Scientist: An arginine in a target loop meets both chains of this antibody Fv. The target is an SH3 domain-containing protein from Streptosporangiales.

Target sequence: MHVRRATMTGLLMALSLSGPLTAQTAMAARLYDFAAQGVIIWSEPRAGSIRNGLGYAGQGFQSDRVDRHAHYQCDHFATDQWHHGRNVTTGVVGWVPACNLADPD

Starting antibody: VH: QITLKESGPTLVKPTQTLTLTCTFSGFSVDDDSMIFSWIRQPPGKALEWLASIYPKGAKTNNPSLKSRLTVTKDTSKNQVVLTMTNMDPVDTATYYCARVYDPSGTYLVVDIWGQGTLVTVSS VL: DIQMTQSPSSLSTSVGDRVTITCRASQDYNIQIAWYQQKPGKAPKLLIYATSNLQSGVASRFSGSGSGTDFTFTISSLQPEDVATYFCQQDLNGRLTFGQGTKLEIK

Folding the sequences together gives this model.
């Protein structure tokens, strides 16, 4: 579907209902790094799902989506933000809580 | 055959800095799958993981020990070095160098241990 | 993060008996368990990895099982050389945690 933001004629805005989340998800497709070593890449956005693989600092994690899901306990706080993506080095796909990702370099 | 051997002082005074060296042999220094860890065991107590160093030099420290730990790797000497600051009698333990690896891509296991070196912290 | 609690802390039994040691995780993070044997004055030796896989060169009387938070290590028929302390181990985000150990003795 094209969604012309400016030319949505007739009926308003059903196409933009997911706009901020859709735009945020599309804009979240960027490269991160793993914030620690041996970071679990989960099959579902919750701790205790299947461990699809591990990530290590320097391998890179290409995020394609960020959504709110189960709370994950970080060292000093909890987060409900989860990134779906791929370990660039190993090819493993899955979910990583935001506190286990860092800006590259 | 891969071997690991710890060396360093066996007696340290409180507040001093401990430096332990692990010398490894029987494998290529360029093996990028090798993770080395320091693990200690106080007399009669559980094993405690201290720190790990990864093939490209990244490190993970046990957060309960904060910044007391430094781990470095010298590939030209086939050595991994642990430095632990501000030693206290509660740090008396056998210190092990260990190889950790990821056999399937989903978890870490210790498959090779050094023989250990007892470090006593006493006045 | 995850605490590993072993039961029992010590066990005294007879040659030929079946030995069962349990390890419980404080939370279910879908972990895999390794089991180690440590004889007095010696470094630990890996027996079981990935919960149930026997390490090469380890006797077949040793086995492991479990999932979630509850894991079991079994010696099917205790031998005199099995006198040791046994530890479980898990990892989460690069951090290793060991159980406190089970000291096994022969009556």
């Amino acid at each position: 579907m094209h969604v012309r933001r400016a030319t949505m004629t007739g009926l308003l805005m059903a196409l933009s209902l997911s706009g901020p989340l859709t735009a945020q998800t599309a804009m979240a497709a960027r490269l991160y790094d793993f914030a620690a070593q041996g970071v679990i890449i989960w099959s579902e956005p919750r701790a205790g799902s299947i461990r699809n693989g591990l990530g290590y600092a320097g391998q890179g994690f290409q995020s394609d989506r960020v959504d709110r899901h189960a709370h994950y306990q970080c060292d000093h706080f909890a987060t409900d933000q989860w990134h779906h993506g791929r370990n660039v080095t190993t090819g493993v796909v899955g979910w990583v809580p935001a506190c286990n990702l860092a800006d590259p370099d | 055959q891969i071997t690991l051997k710890e060396s360093g002082p066996t007696l340290v005074k409180p507040t001093q800095t401990l430096t332990l060296t692990c010398t490894f042999s029987g494998f290529s220094v360029d093996d990028d799958s090798m993770i080395f860890s320091w693990i200690r065991q106080p007399p009669g107590k559980a094993l405690e993981w201290l720190a790990s160093i990864y093939p490209k030099g990244a490190k993970t420290n046990n957060p309960s020990l904060k910044s007391r730990l430094t781990v470095t790797k010298d590939t030209s000497k086939n050595q991994v070095v642990l430095t632990m600051t501000n030693m206290d009698p509660v740090d008396t333990a056998t210190y092990y160098c260990a190889r950790v690896y990821d056999p399937s891509g989903t978890y870490l296991v210790v498959d090779i241990w050094g023989q250990g070196t007892l470090v006593t912290v006493s006045s | 993060d995850i605490q590993m609690t072993q039961s029992p802390s010590s066990l005294s039994t007879s040659v030929g008996d079946r030995v069962t040691i349990t390890c419980r995780a404080s939370q279910d993070y879908n972990i895999q368990i390794a089991w180690y044997q440590q004889k007095p004055g010696k470094a630990p030796k890996l027996l079981i990895y990935a919960t149930s896989n026997l390490q090469s060169g380890v006797a077949s009387r040793f086995s492991g099982s479990g999932s979630g938070t509850d894991f079991t290590f079994t010696i099917s028929s205790l031998q005199p050389e099995d006198v040791a302390t046994y530890f479980c181990q898990q990892d989460l985000n690069g951090r290793l945690t060991f159980g406190q150990g089970t000291k096994l003795e022969i009556k």

What surrounds that arginine?

Colleague: It is Arg51, numbering sequentially along each chain rather than by an antibody scheme. It forms a salt bridge with light Asp91 and lies against heavy Thr106. Antibody residues are labelled heavy or light, and all others are the target's. Every structure and binding effect here is computed, not measured.

Scientist: Heavy Tyr54, in CDR-H2, rests against target Gln37 and Tyr56. Would heavy Y54F help or hurt the interaction?

Colleague: Neither, really, by prediction. Phenylalanine keeps those contacts, suggesting the hydroxyl adds little. The starting design remains the parent sequence, our best so far and the basis for the next candidate.

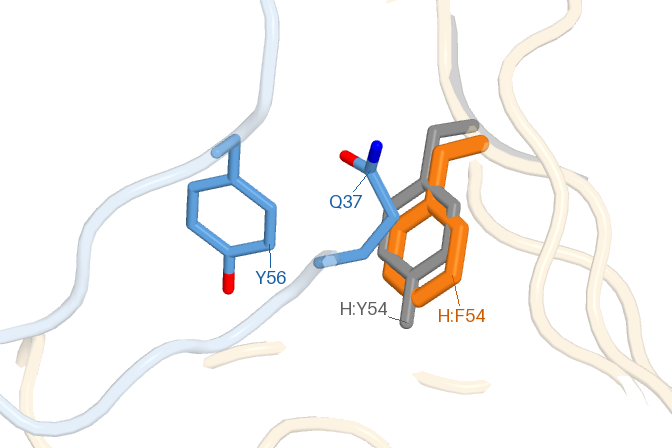
Heavy Y54F beside target Gln37 and Tyr56, with the old side chain gray, the new one orange and target residues blue. Only one of the repeated predictions is pictured each time, with dashes for its possible hydrogen bonds; the text counts only contacts that most of the models share.

Scientist: Light Leu92, in CDR-L3, touches target Trp42. Quick sanity check on light L92F: gain, loss, or wash?

Colleague: A predicted gain, and it joins the parent sequence. The ring reaches Ile40 as well as Trp42, probably covering that hydrophobic patch more fully. Light Asn93 also settles against Ile40, and light Gly94 adds a backbone hydrogen bond with Gly38, though light Tyr29 loses its bond to Arg51.

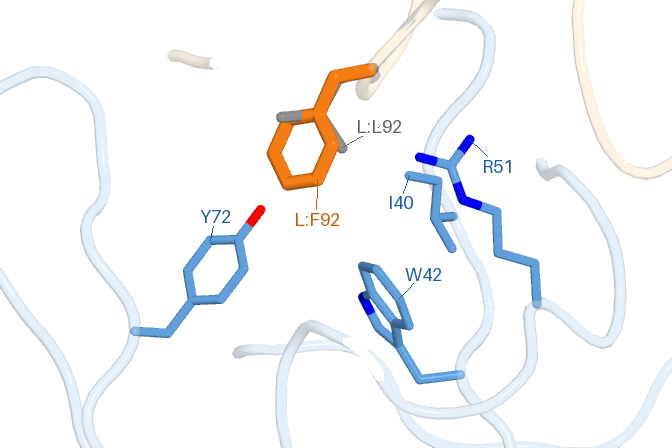
Light L92F with target Ile40, Trp42, Arg51 and Tyr72.

Scientist: Light Asp28, in CDR-L1, only grazes target Gly48. If light D28G goes in, would the complex be more or less stable?

Colleague: Less stable, as modelled, so aspartate stays. Glycine also just grazes Gly48, while light Phe92 gains contact with Tyr72 and light Asn93 loses its packing against Ile40. Those shifts explain little, though glycine may loosen the loop.

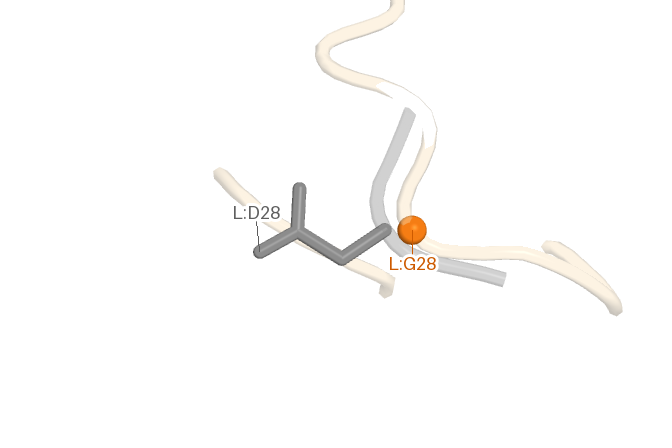
Light D28G, with no target residue near enough to draw.

Scientist: Light Asn30 lies against target Gly48 and Ser49, hydrogen bonding to the latter's backbone. Would light N30Q help or hurt?

Colleague: Hurt, the prediction says, so it is dropped. Glutamine keeps the packing, and its backbone bonds to Arg51, but the Ser49 bond disappears. The longer side chain may carry its amide past the spot this loop offers.

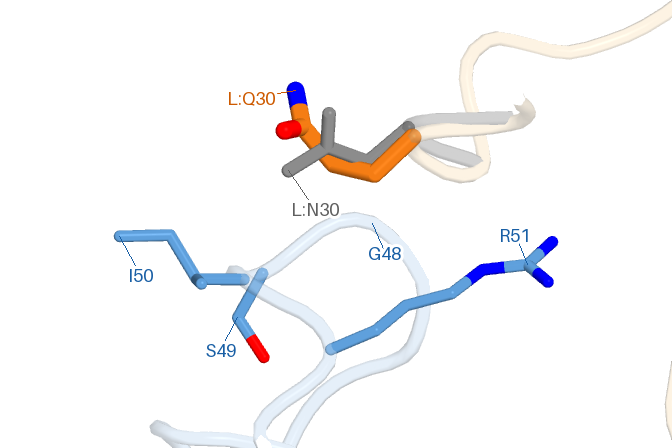
Light N30Q with target Gly48, Ser49, Ile50 and Arg51.

Scientist: Light Phe92 covers target Ile40 and Trp42. Is light F92D a gain, loss, or wash?

Colleague: A computed loss, so phenylalanine stays. Aspartate hardly reaches Ile40 and Tyr72, and light Asp91 loses its salt bridge to Arg51. A small, charged group seems a poor substitute for a ring on this greasy surface.

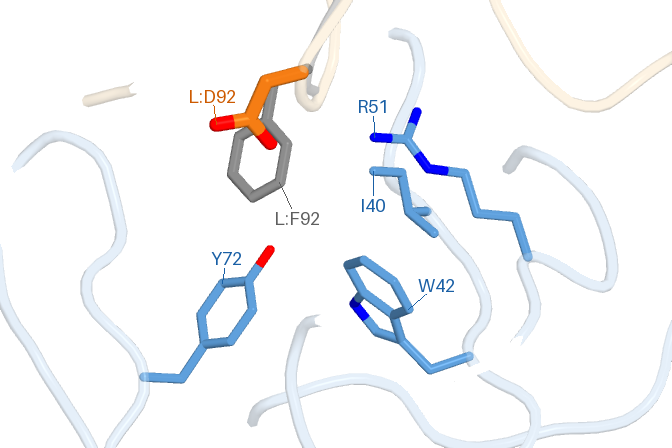
Light F92D with target Ile40, Trp42, Arg51 and Tyr72.

Scientist: Light Gly94 hydrogen bonds with target Gln37 and Gly38, backbone to backbone. Would light G94D make the complex more or less stable?

Colleague: Far less stable, by prediction, and it is discarded. No reliable binding arrangement emerges, so there are no new contacts to interpret. Such a close backbone approach may leave no room for a side chain.

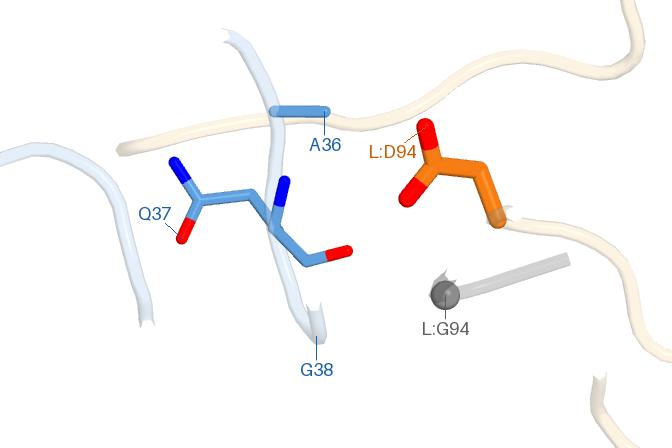
Light G94D laid onto the parent sequence's pose, with target Ala36, Gln37 and Gly38.

Scientist: Would an uncharged replacement for that same backbone-pairing glycine, light G94T, help or hurt?

Colleague: Hurt badly, as modelled, so glycine stays. Threonine presses against Gln37 and Gly38 without the backbone bonds, and light Asn93 loses its hold on Ile40. Since a neutral residue also fails, the likely problem is bulk, or a backbone shape that glycine adopts more easily.

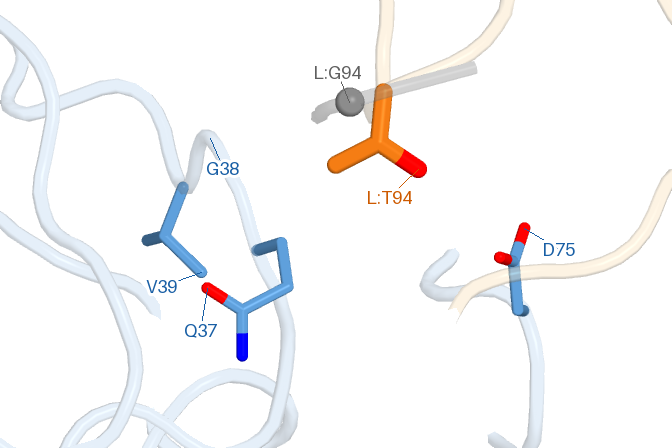
Light G94T with target Gln37, Gly38, Val39 and Asp75.

Scientist: Light Asn93 rests on target Ile40 and hydrogen bonds to its backbone and to Tyr72. Quick check on light N93Y: gain, loss, or wash?

Colleague: A predicted loss, and it isn't kept. Tyrosine contacts Val39, Ile40 and Tyr72 and bonds to Trp42 and Asn100. However, the Ile40 backbone bond goes, as does the bond between light Gly94 and Gly38. The new contacts apparently cannot repay a disturbed fit along the target strand.

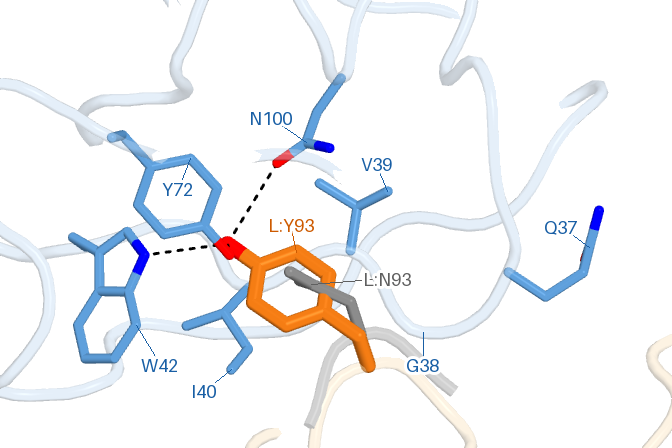
Light N93Y with target Val39, Ile40, Trp42, Tyr72 and Asn100.

Scientist: Light Phe92 sits on Ile40 and Trp42, and light Gly94 pairs with Gln37 and Gly38. With light F92Y + light G94E, is the complex more or less stable?

Colleague: Much less stable, as computed, so neither is retained. Tyrosine preserves the packing and adds a bond to Tyr72. Glutamate touches Gln37 and bonds to its backbone, but the backbone-to-backbone pairing is gone. The other glycine replacements make glutamate the likelier culprit, although tyrosine is not assessed alone.

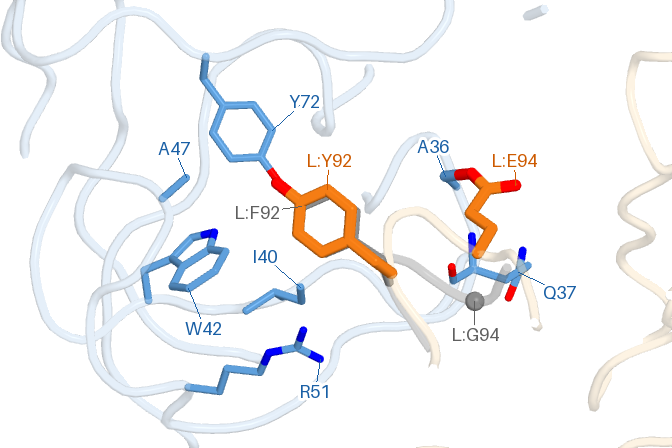
Light F92Y + light G94E with target Gln37, Ile40, Trp42 and Tyr72.

Scientist: Heavy Tyr54 contacts Gln37 and Tyr56, while light Ile31, in CDR-L1, just brushes Arg51. Would heavy Y54W + light I31Y help or hurt?

Colleague: Help, by prediction, and both enter the parent sequence. Tryptophan meets the same partners, and tyrosine still only brushes Arg51. Elsewhere, light Tyr29 bonds to Arg51, light Asn30 bonds to Gly48 and light Phe92 reaches Tyr72, while light Asn93 loses its Ile40 packing. A broader ring or a resettled CDR-L1 could be responsible, but neither edit can be credited alone.

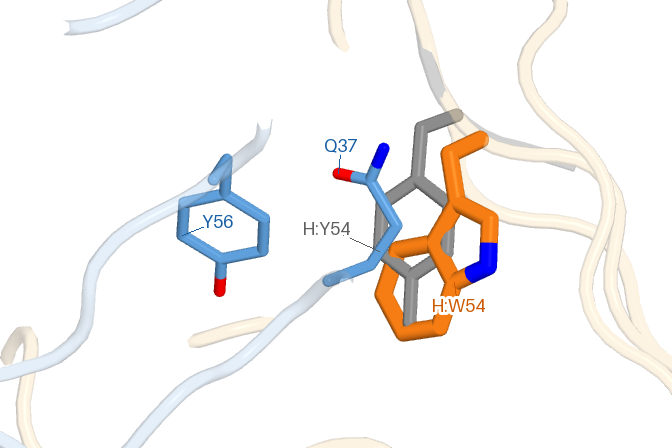
Heavy Y54W with target Gln37 and Tyr56.

Scientist: Light Asn93 still bonds to the Ile40 backbone and Tyr72. Light N93D: gain, loss, or wash?

Colleague: A modelled gain, carried into the parent sequence. Aspartate keeps those bonds and adds Asn100 as a partner, though light Asn30 loses its Gly48 bond. Being nearly the same size, it probably preserves the fit while accepting hydrogen bonds more strongly.

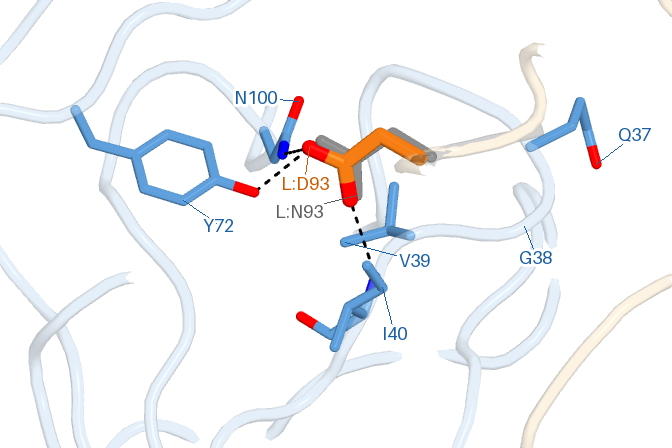
Light N93D with target Ile40, Tyr72 and Asn100.

Scientist: Heavy Asp102, in CDR-H3, hydrogen bonds to target Tyr56 in this parent sequence. Would heavy D102I leave the complex more or less stable?

Colleague: Far less stable, the prediction says, so it is set aside. Isoleucine leans on Leu54 and heavy Trp54 gains contact with Gly38, but the Tyr56 bond is lost. Hydrophobic contact seems unable to replace that polar link.

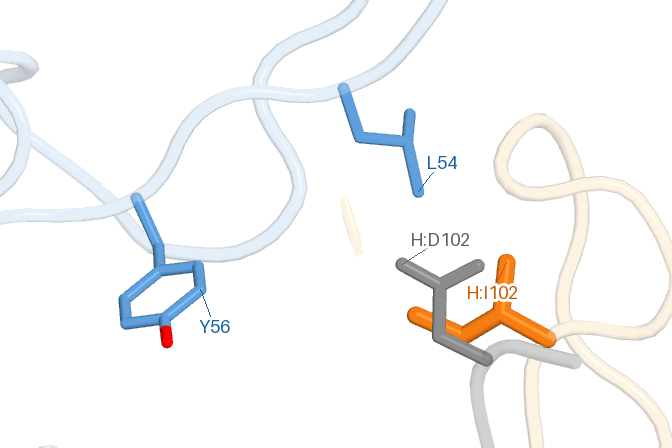
Heavy D102I with target Leu54 and Tyr56.

Scientist: With heavy Asp102 bonded to Tyr56 and light Asp28 skimming Gly48, would heavy D102Y + light D28T help or hurt?

Colleague: Hurt greatly, as computed, and both are dropped. Tyrosine makes only glancing contact with Tyr56, and threonine still skims Gly48. The missing Tyr56 bond is again a plausible cause, but threonine's share is unknown.

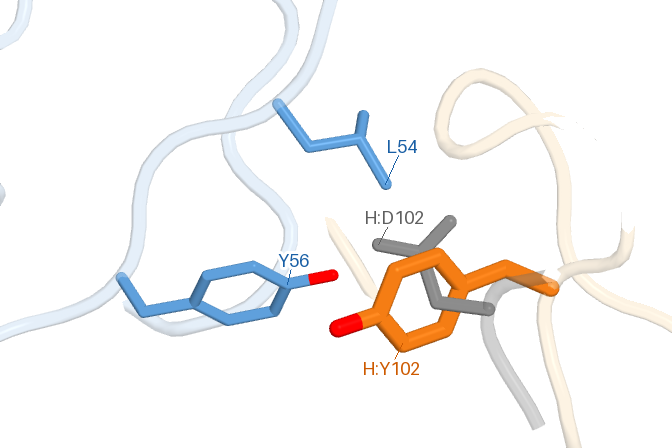
Heavy D102Y with target Leu54 and Tyr56.

Scientist: Heavy Asp102 has its Tyr56 bond, and light Asp91 holds Arg51 through a salt bridge and a backbone hydrogen bond. Heavy D102N + light D91Y: gain, loss, or wash?

Colleague: A large predicted loss, leaving the parent sequence unchanged. The modelled placement is too uncertain to give contacts. Replacing the arginine's charge partner with a bulky ring could be costly, as could neutralizing heavy Asp102, and this candidate cannot separate the two.

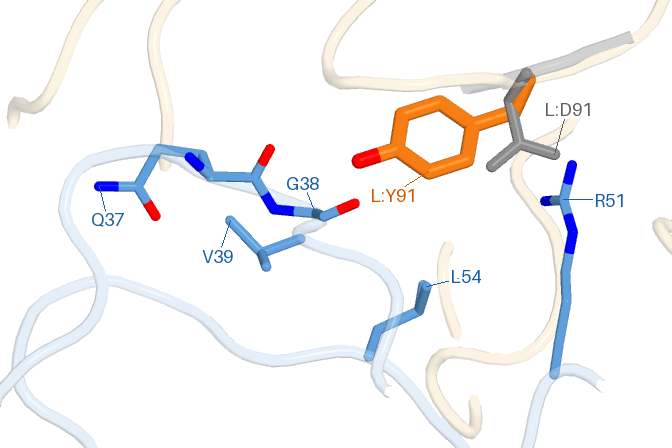
Light D91Y laid onto the parent sequence's pose, with target Gln37, Gly38, Val39, Arg51 and Leu54.

Scientist: Heavy Tyr107, in CDR-H3, scarcely meets target Leu54. If heavy Y107L goes in, is the complex more or less stable?

Colleague: Less stable, by prediction, so tyrosine stays. Leucine has similarly faint contact with Leu54, so the contacts don't explain it. Perhaps the ring supports the loop's shape.

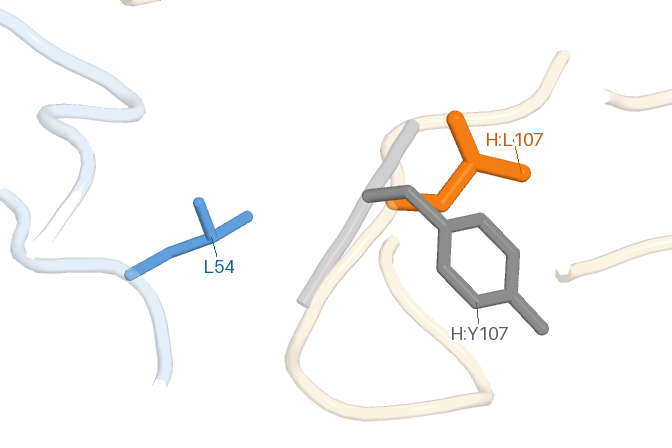
Heavy Y107L with target Leu54.

Scientist: Heavy Thr106 now only skirts Arg51, Asn52, Gly53 and Leu54. Would heavy T106Q help or hurt?

Colleague: Neither, really, as modelled, and threonine remains. Glutamine makes a hydrogen bond to the Arg51 backbone, but the cost of immobilizing a flexible side chain may cancel the benefit.

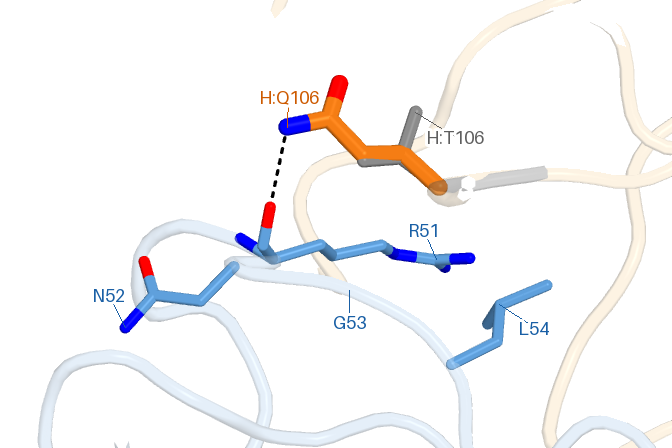
Heavy T106Q with target Arg51, Asn52, Gly53 and Leu54.

Scientist: Light Asp93 bonds to the Ile40 backbone, Tyr72 and Asn100. Quick sanity check on light D93Q: gain, loss, or wash?

Colleague: A steep computed loss, so aspartate stays. Glutamine lies against Tyr72 and bonds to it and Asn100, but gives up Ile40. Light Gly94 loses its Gly38 bond, and light Phe92 its Tyr72 contact. As with tyrosine here, a longer side chain appears to disturb the loop's alignment with the strand.

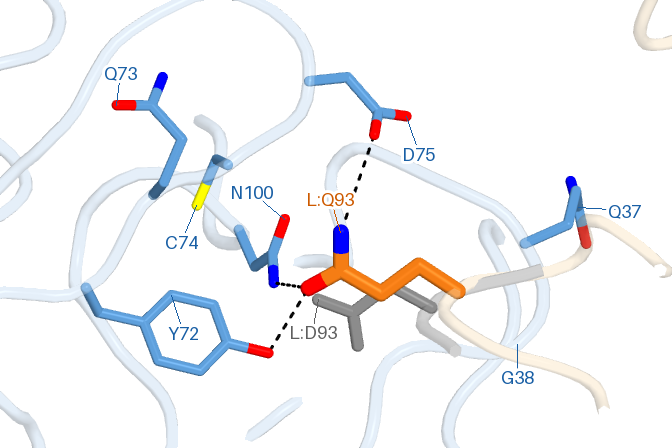
Light D93Q with target Gln37, Gly38, Tyr72 and Asn100.

Scientist: Light Asp28 still makes marginal contact with Gly48. Would light D28S make the complex more or less stable?

Colleague: About equally stable, by prediction, so the parent sequence stands. Serine's contact is just as marginal. Charge seems dispensable here, which fits the idea that glycine's drawback is flexibility.

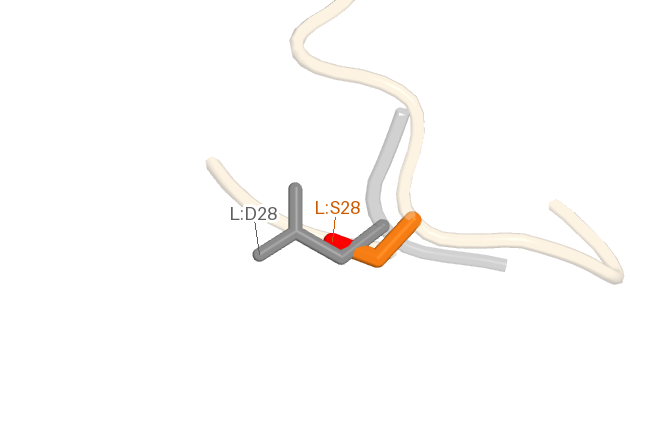
Light D28S, with no target residue near enough to draw.

Scientist: Which design comes out best overall?

Colleague: The one carrying heavy Y54W + light I31Y + light L92F + light N93D. It is predicted to bind far better than the start, with a confidently modelled interface.

Its sequence: VH: QITLKESGPTLVKPTQTLTLTCTFSGFSVDDDSMIFSWIRQPPGKALEWLASIWPKGAKTNNPSLKSRLTVTKDTSKNQVVLTMTNMDPVDTATYYCARVYDPSGTYLVVDIWGQGTLVTVSS VL: DIQMTQSPSSLSTSVGDRVTITCRASQDYNYQIAWYQQKPGKAPKLLIYATSNLQSGVASRFSGSGSGTDFTFTISSLQPEDVATYFCQQDFDGRLTFGQGTKLEIK

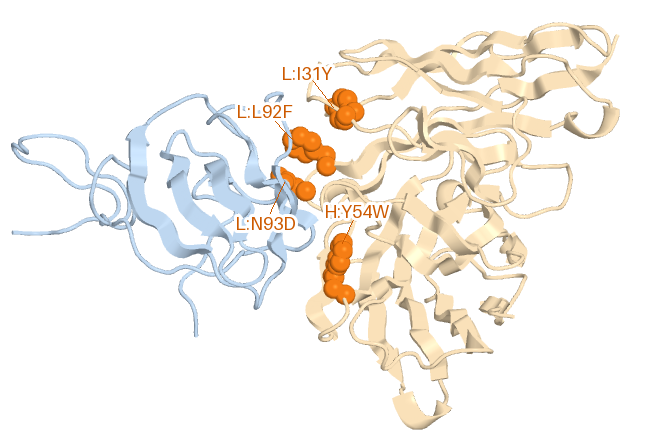
The whole final complex, with the target pale blue, the antibody pale orange and side chains that differ from the start as orange spheres.

Scientist: So what does this target want from a binder?

Colleague: The predictions favor a CDR-L3 fitted closely to the target backbone from Gln37 to Ile40. That means a hydrophobic ring at light 92 for Ile40, Trp42 and Tyr72, a short hydrogen bond acceptor at light 93, preferably aspartate, and glycine at light 94. On either side, light Asp91 and light Arg95 pair with the opposite charges of target Arg51 and Asp75, though neither is edited alone.

On the heavy chain, they favor an aromatic residue at 54 against Gln37 and Tyr56, aspartate at 102 for Tyr56, and tyrosine over leucine at 107, while heavy Gly105 and heavy Leu108 hold Leu54. In CDR-L1, light Asn30 suits the target's Gly48 and Ser49 better than glutamine does.

They argue against a side chain at light 94, longer residues at light 93, aspartate at light 92, glycine at light 28, and hydrophobic or bulky replacements at heavy 102. Above all, avoid gaining side-chain contacts at the expense of CDR-L3's hydrogen bonds to the target backbone.